Reading the interface of a minibinder for a glutamine amidotransferase domain

The target is a glutamine amidotransferase domain-containing protein from a Marinimicrobia bacterium, possibly one domain of it: MKIGIISCGPGLKEVVKDYGHSSEWIPAIISHKDVEFSVVKVYNYEEVDFESADAWIITGSKYSVYEDIAWIHCLEKFVKELISRKKYILGICFGHQLLAKCLGGVVKKNPKGWELGSYNISLTNNGVKSKLFYDFLDSDIAYESHQDVVLKLPNDSLELAYTDKGNQSFSYLERIYGVQFHPEFSYDVTRRLMDIRLKNGVKIDNNELLQADNACNILNNFIDIVKEGVLNE

The starting design is a minibinder of 75 residues: ILAQLRALLDEVERMSAEAAAAGNDGDPTDNAEEVLTIRLTFQRIQKLDPNSGDFAEFVGIFRRAAARRIRRILQ

In silico complex, binder last:
């Protein structure tokens, strides 16, 4: 089974130097042995083959999905084509927001401010029932680093998770999944990002960083969903 | 049209280098990435059919991005 990683940015130099890049973290967390990964750097206009993978994972980015940037416009067209081809897609942070935008949702800078660090993630009834959240308990800890939010979910989507600051997950047609939190972050990566952003003036209510034990399960659960879906086709 | 876009790219890069040298231009890393993105957009335009809708679209994106960068420098 082949998974395409859509890389939406080079990452912060300080973080990449010491910890690597999200396009490396995602494969390292996925425990399935029968999965091959490819990476497409869409911010460099790398060529994309829609049929090169059974499923796609869209990474975070420092950019906002509503910015007037050529590669983001290209990415929107590519993602809409993947959706029309009935591909499985997981969007993380920026990717979550991009999927919501492509499906008719609304993304804006969150008037409630940043989520940065560790947060308790509440599950909806749909979230509890979703295979995406298998072994993810209601109020489990996840890592966050974002200031934009999906303010309005797409029509016909299901909200799976939230915090007091807004939406944290949705699904669409049991093929398209978004998570606002970062299942690919480690404690150490999150600590480093917090230190950088707080030094640069980001304000948050609580600087304590707690260990997230189960949030990485999202990645393996998505692969399980894809494998089951491909077998039933 | 490509010659005009090249001239605009050269102006953006020149002004950005001068602003960086003067210390008047925010985060140097973010600014370098913005300028690189503008350059990559121009390089994409060079590969498009000039009569295509995509060509016109990306020319518009390029010009708006260049204008935003210049405006921010002049503030």
């Amino acid at each position: 089974m082949k998974i395409g990683i859509i890389s939406c940015g080079p990452g912060l130099k300080e973080v990449v130097k010491d910890y690597g890049h999200s396009s490396e973290w995602i494969p390292a967390i996925i425990s399935h042995k029968d999965v091959e990964f490819s990476v497409v750097k869409v911010y460099n206009y790398e060529e994309v083959d829609f049929e090169s993978a059974d499923a796609w994972i869209i990474t975070g980015s420092k950019y906002s999905v509503y910015e007037d940037i050529a590669w983001i416009h290209c990415l929107e067209k590519f993602v809409k084509e993947l959706i029309s081809r009935k591909k499985y897609i997981l969007g993380i942070c920026f990717g979550h927001q991009l999927l919501a935008k492509c499906l008719g949702g609304v993304v804006k800078k969150n008037p409630k401010g940043w989520e940065l660090g560790s947060y308790n993630i509440s599950l909806t009834n749909n979230g509890v029932k979703s295979k995406l959240f298998y072994d993810f308990l209601d109020s489990d800890i996840a890592y966050e680093s974002h200031q934009d939010v999906v303010l309005k979910l797409p029509n016909d989507s299901l909200e799976l998770a939230y915090t007091d600051k807004g939406n944290q997950s949705f699904s669409y047609l049991e093929r398209i999944y978004g998570v606002q939190f970062h299942p690919e972050f480690s404690y150490d990566v999150t600590r480093r990002l917090m230190d950088i952003r707080l030094k640069n003036g980001v304000k948050i209510d609580n600087n304590e960083l707690l260990q997230a034990d189960n949030a990485c399960n999202i990645l393996n659960n998505f692969i399980d969903i894809v494998k089951e879906g491909v077998l039933n086709e | 049209i490509l010659a005009q876009l090249r001239a605009l790219l050269d102006e953006v890069e020149r002004m950005s280098a001068e602003a960086a040298a003067a210390g008047n231009d925010g985060d140097p890393t973010d600014n370098a990435e913005e300028v690189l993105t503008i350059r990559l957009t121009f390089q994409r335009i060079q590969k498009l059919d000039p009569n295509s809708g995509d060509f016109a679209e990306f020319v518009g994106i390029f010009r708006r991005a260049a204008a935003r960068r210049i405006r921010r420098i002049l503030q």

The site combines a patch of mostly nonpolar surface with several charged side chains. The patch includes target Tyr45, in a loop, and Ala70, His73 and Cys74, in a helix. The charges include Lys62 and Asp68, both loop residues, and the helical Lys77.

From the binder's second helix, Asp30 and Glu33 pair with target Lys62, while Leu40, Thr41 and Arg44 meet target Tyr45. From its third helix, Phe58 and Ile61 rest on the helical part of the patch, Asp54 and Glu57 pair with target Lys77, and Arg64 and Arg68 pair with target Asp68.

All structures and effects here are computed, and none has been measured. Each mutant is compared with its parent, the best design up to that point.

Arg68Asn, in the binder's third helix, is predicted to be harmless. Arginine forms a salt bridge with target Asp68 and a hydrogen bond to that residue's backbone, whereas the shorter, neutral asparagine makes no lasting contact with the target. Binder Phe58 meanwhile gains packing against target Ala70. Either this compensates or the arginine contributes less than its contacts suggest. The starting design remains the parent.

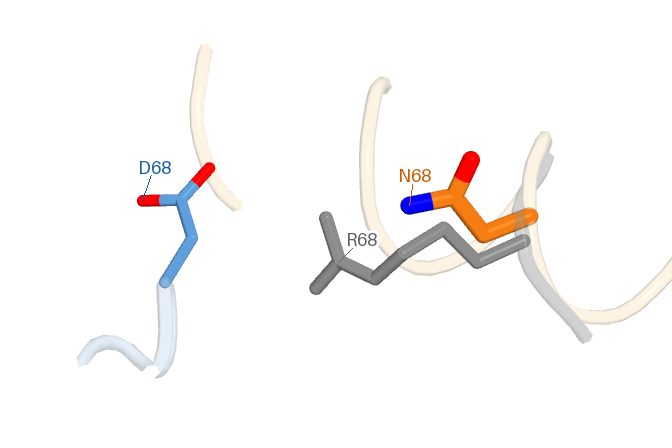
Arg68Asn near target Asp68, with the old side chain in gray, the new one in orange and the target residue in blue. These views use one predicted model apiece and draw its polar contacts as dashes; a bond that most other predictions lack is treated as absent in the text.

Arg44Tyr, in the second helix, has a large positive predicted effect. Arginine lies against target Tyr45, and tyrosine keeps that contact while also reaching target Cys74. Elsewhere, binder Glu33 gains a hydrogen bond to target Tyr63, and binder Phe58 gains packing against target Ala70 and His73. A rigid aromatic ring plausibly suits this patch better than a flexible, charged chain, and it may help seat both helices. This mutant becomes the parent.

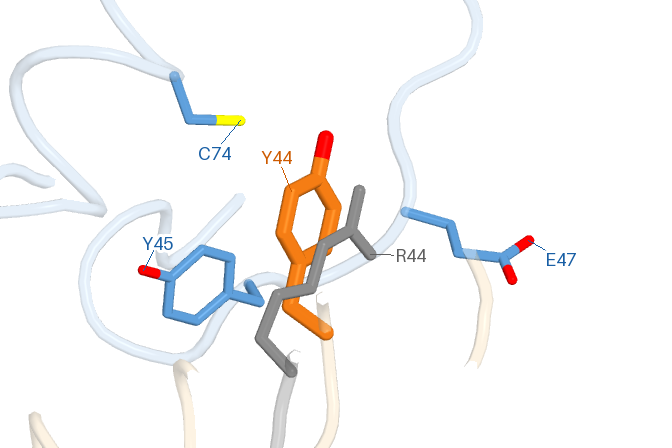
Arg44Tyr with target Tyr45, Glu47 and Cys74.

At the same position, Tyr44Leu is predicted to be harmful. Leucine still touches target Tyr45 but no longer reaches Cys74. Being hydrophobic is apparently not enough here, and the length or flat face of the ring may matter. Tyr44 stays.

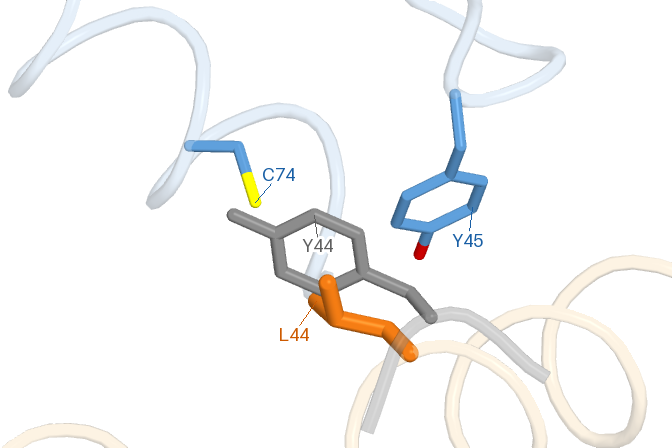
Tyr44Leu with target Tyr45 and Cys74.

One helical turn away, Leu40Tyr has a negative predicted effect. Leucine rests against target Tyr45, and the larger tyrosine touches target Asn44 as well. The contacts do not explain the decline, but they show that touching more of the target need not improve a design. The parent keeps Leu40.

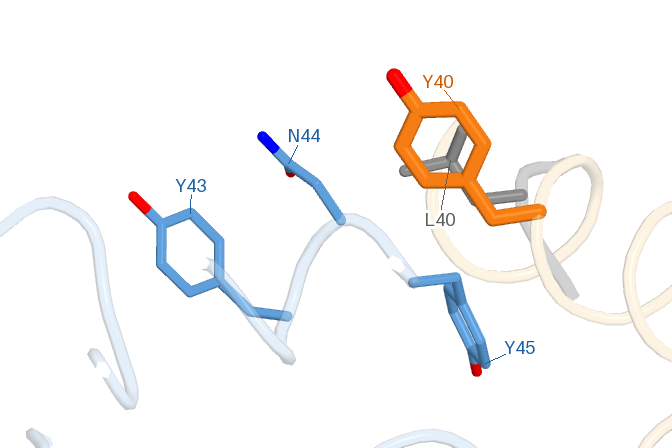
Leu40Tyr with target Tyr43, Asn44 and Tyr45.

Glu33Val, earlier in the second helix, is predicted to be very harmful. Glutamate makes a salt bridge with target Lys62 and a hydrogen bond with target Tyr63. Valine is short and has no polar side-chain group, so it makes neither and only grazes Tyr63. Losing this hold on the target loop is the likely cost, and the mutation is dropped.

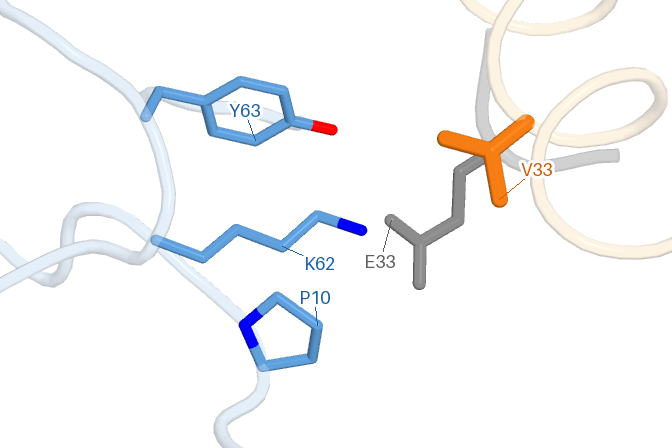
Glu33Val with target Pro10, Lys62 and Tyr63.

For Tyr44Trp, the predicted effect is negative. Tryptophan lies against target Tyr45 and Cys74 just as tyrosine does, so its partners alone do not account for the difference. Taken with the leucine mutant, the result suggests a preference for tyrosine's particular size and shape, or perhaps its hydroxyl. The parent is unchanged.

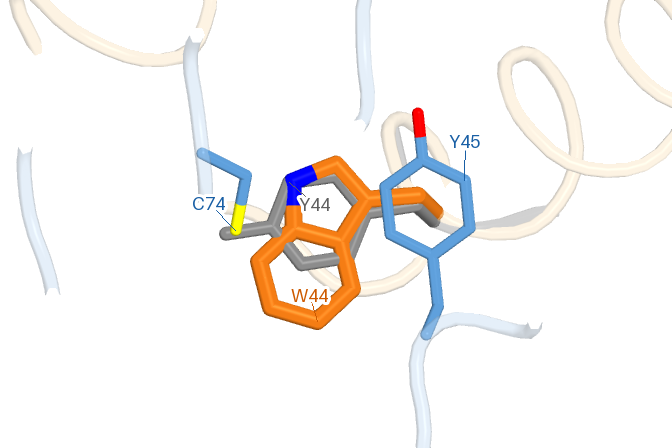
Tyr44Trp with target Tyr45 and Cys74.

In the third helix, Asp54Ile is predicted to be neutral. The salt bridge to target Lys77 gives way to packing against the same lysine, and binder Tyr44 loses its contact with target Cys74. Lysine has a long hydrocarbon stem, so nonpolar packing may stand in for the charge pair. The result also cautions against crediting the Cys74 contact alone for the value of Tyr44. With nothing gained, Asp54 stays.

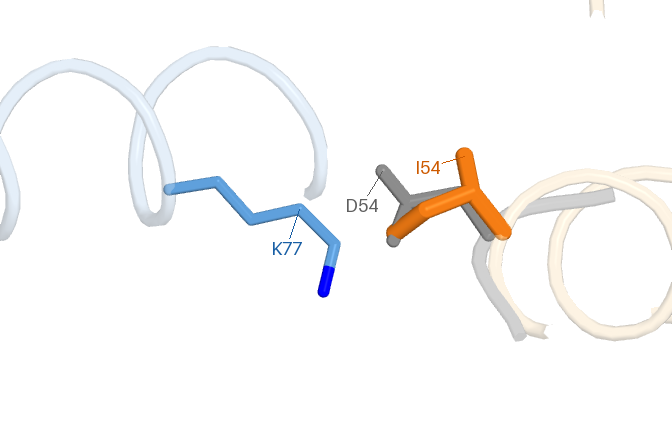
Asp54Ile with target Lys77.

Glu33Tyr has a strongly negative predicted effect. Although tyrosine can form hydrogen bonds, here it only brushes target Tyr63, and it has no negative charge to offer target Lys62. A small nonpolar residue and a large aromatic one both fare badly at this position, which points to the carboxylate as the important feature. Glu33 is retained.

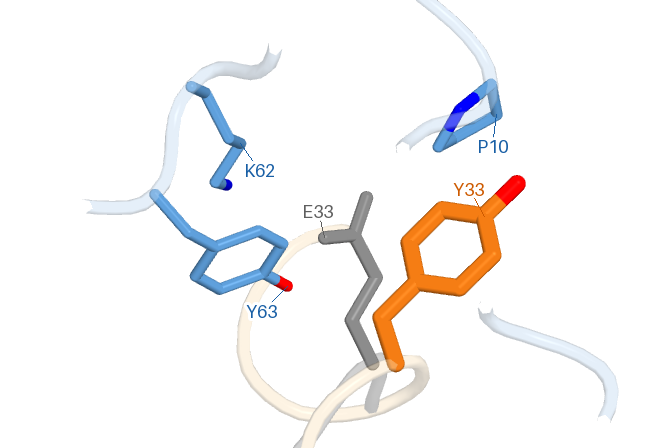
Glu33Tyr with target Pro10, Lys62 and Tyr63.

Glu57Ala, in the third helix, is predicted to be harmful. Cutting the side chain back to a methyl group removes the salt bridge to target Lys77 and leaves no persistent contact in its place. Binder Phe58 also loses its packing against that lysine. Glu57 seems harder to spare than Asp54, although the two receive different replacements. The mutation is not kept.

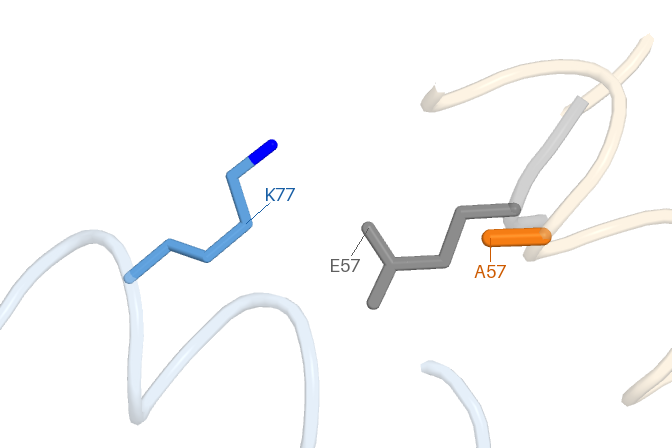
Glu57Ala with target Lys77.

The predicted effect of Glu57Asp is also negative. Aspartate keeps the charge and still forms a salt bridge with target Lys77, but binder Phe58 loses contact with that lysine and binder Tyr44 loses contact with target Cys74. Aspartate is one methylene shorter, so making the same charge pair may require a shift that disturbs nearby packing. The parent keeps its glutamate.

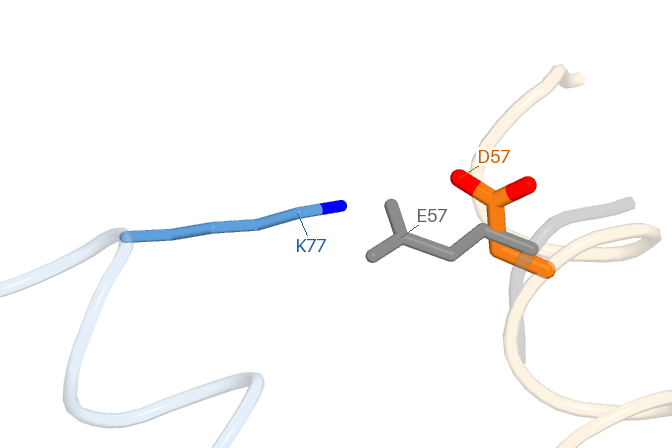
Glu57Asp with target Lys77.

Further along the third helix, Arg64Lys is predicted to be very harmful. Arginine forms a salt bridge with target Asp68, which lysine scarcely reaches. Binder Arg68 loses its own salt bridge to Asp68, and binder Glu33 loses its hydrogen bond to target Tyr63. Since the charge is unchanged, arginine's longer reach and broad, flat guanidinium group probably make the difference. Arg64 stays.

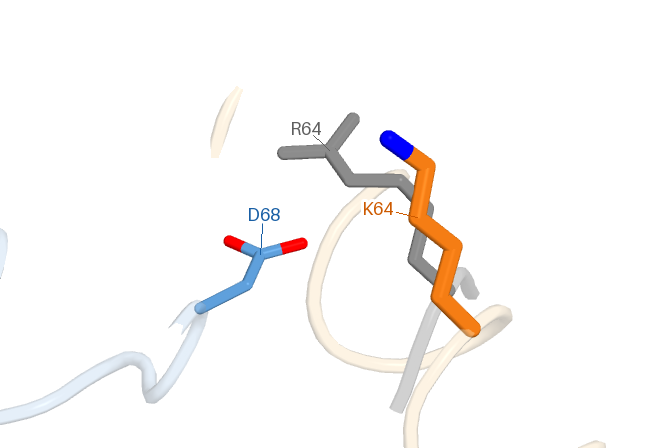
Arg64Lys with target Asp68.

Thr41Ile, in the second helix, has a large negative predicted effect. Threonine forms a hydrogen bond with target Tyr45 and sits against target Ala70. With isoleucine the binder cannot be placed reliably on the target, so there are no new contacts to interpret. Isoleucine keeps threonine's branching but replaces its hydroxyl with an ethyl group, making lost hydrogen bonding and crowding both possible causes. The mutation is set aside.

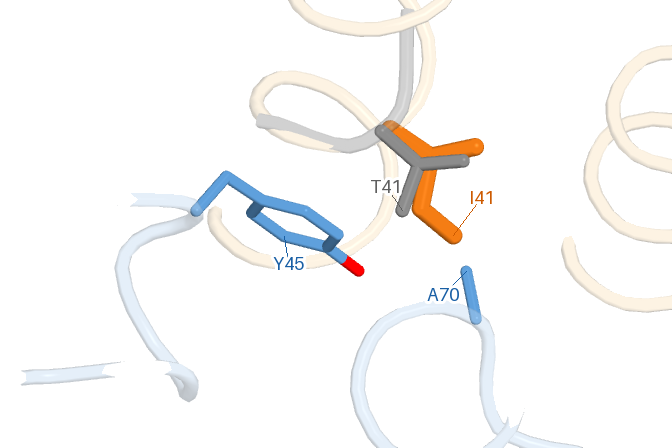
Thr41Ile with target Tyr45 and Ala70.

Thr41Asn is predicted to be harmful. Asparagine preserves the packing against target Ala70 but, despite being polar, does not make the hydrogen bond to target Tyr45. Both replacements are consistent with a need for a compact side chain with a precisely placed hydroxyl. Thr41 remains.

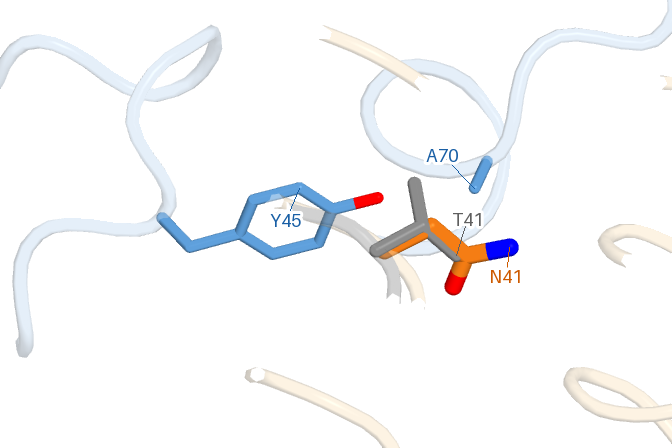
Thr41Asn with target Tyr45 and Ala70.

For Thr29Asp, near the start of the second helix, the predicted effect is positive. Threonine makes only glancing contact with target Lys13, while aspartate packs against it and forms a salt bridge. The gain probably comes from giving a nearby positive charge a complementary partner. This mutant, carrying Asp29 and Tyr44, becomes the parent.

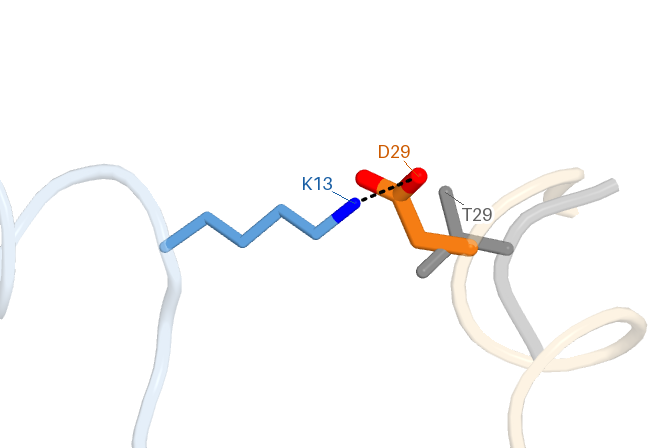
Thr29Asp with target Lys13.

Glu57Gln has a negative predicted effect. Glutamine is about as long as glutamate but uncharged, so the salt bridge to target Lys77 becomes a hydrogen bond, and binder Phe58 again loses contact with that lysine. Aspartate keeps the charge and glutamine keeps the length, yet neither matches glutamate, which suggests that the position needs both. Glu57 is kept.

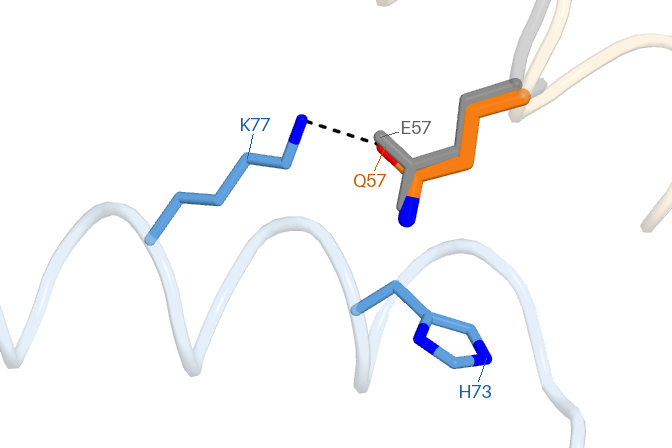
Glu57Gln with target His73 and Lys77.

Phe58Leu, in the third helix, is predicted to be helpful. Phenylalanine touches target Ala70, His73, Cys74 and Lys77, and leucine keeps only Ala70 and Cys74. Binder Ile61, however, gains packing against target Asp68 and Ile69, so the smaller side chain may let the helix settle more snugly. The contact between position 58 and target Lys77 appears dispensable, which makes its loss a doubtful explanation for the Glu57 results. Leu58 joins Asp29 and Tyr44 in the parent.

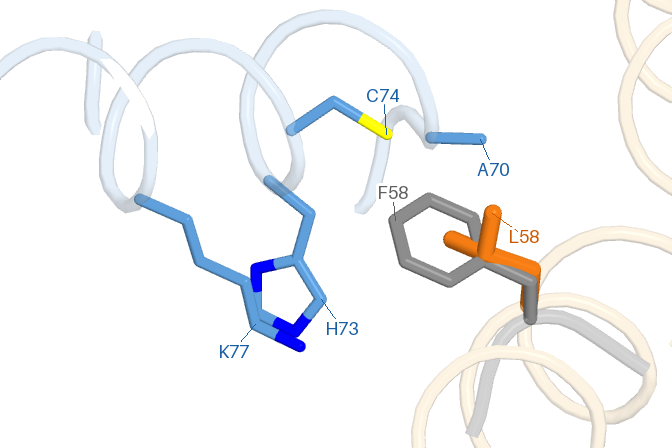
Phe58Leu with target Ala70, His73, Cys74 and Lys77.

Arg64Lys, repeated on this parent, is predicted to be harmful. This time lysine does form the salt bridge to target Asp68, which may be why the penalty is smaller than before. Binder Arg68 again loses its salt bridge to Asp68, though that loss is tolerated in the earlier Arg68Asn mutant and may not be the cause. Arginine's geometry seems to be preferred in both backgrounds, and Arg64 stays.

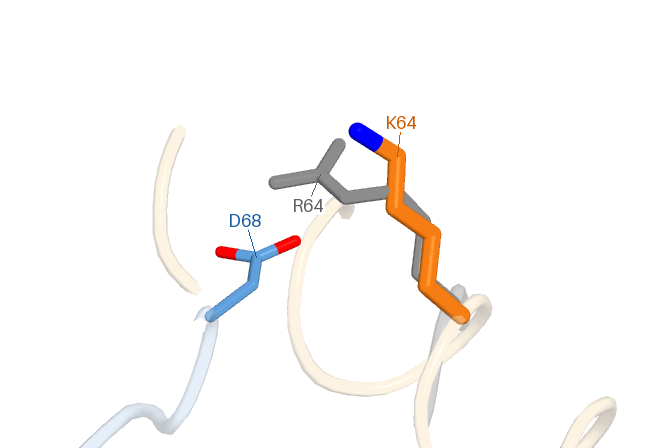
Arg64Lys beside target Asp68.

Thr37Asn, in the second helix, is predicted to make little difference. Threonine lightly touches target Ile69 and Trp71. Asparagine instead forms a hydrogen bond with target Tyr63, and binder Glu33 gains packing against the same ring. A polar group must give up water to bond across an interface, which may cancel the benefit here. The mutation is not carried forward.

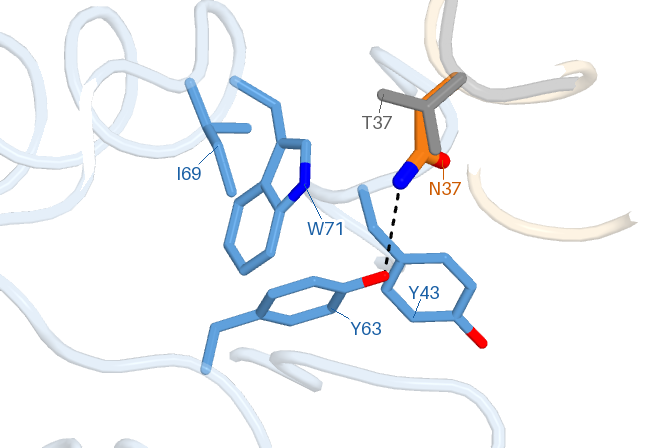
Thr37Asn with target Tyr43, Tyr63, Ile69 and Trp71.

The best design overall carries Thr29Asp, Arg44Tyr and Phe58Leu. It is predicted to be far better than the start, and its interface is modelled with confidence.

Its sequence is: ILAQLRALLDEVERMSAEAAAAGNDGDPDDNAEEVLTIRLTFQYIQKLDPNSGDFAELVGIFRRAAARRIRRILQ

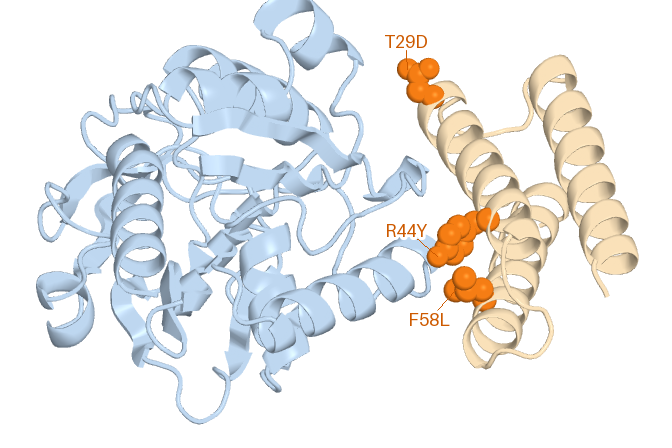
The whole final complex, with the target in pale blue, the binder in pale orange and the side chains that differ from the start as orange spheres.

Against this target, the predictions favor closely fitted packing supported by complementary charges. At the patch, they favor binder Tyr44 against target Tyr45 and Cys74, Leu40 against target Asn44 and Tyr45, and Leu58 against target Ala70 and Cys74, with binder Thr41 supplying a hydrogen bond to target Tyr45. Among the charges, they favor binder Asp29 for target Lys13, Glu33 for target Lys62 and Tyr63, Glu57 for target Lys77, and Arg64 for target Asp68. Binder Asp30 and Ile61 also make contacts but are never varied, while positions 37, 54 and 68 each tolerate the one replacement tried.

The largest predicted penalties come from removing the acid at binder position 33, placing isoleucine at 41 and, in one background, exchanging arginine for lysine at 64. The predictions also disfavor arginine or leucine at 44, asparagine at 41, a shorter or uncharged side chain at 57, and the extra bulk of tyrosine at 40, tryptophan at 44 or phenylalanine at 58. Matching charge or hydrophobicity is only the first step, because the favored side chains also appear to have the length and shape that fit their partners.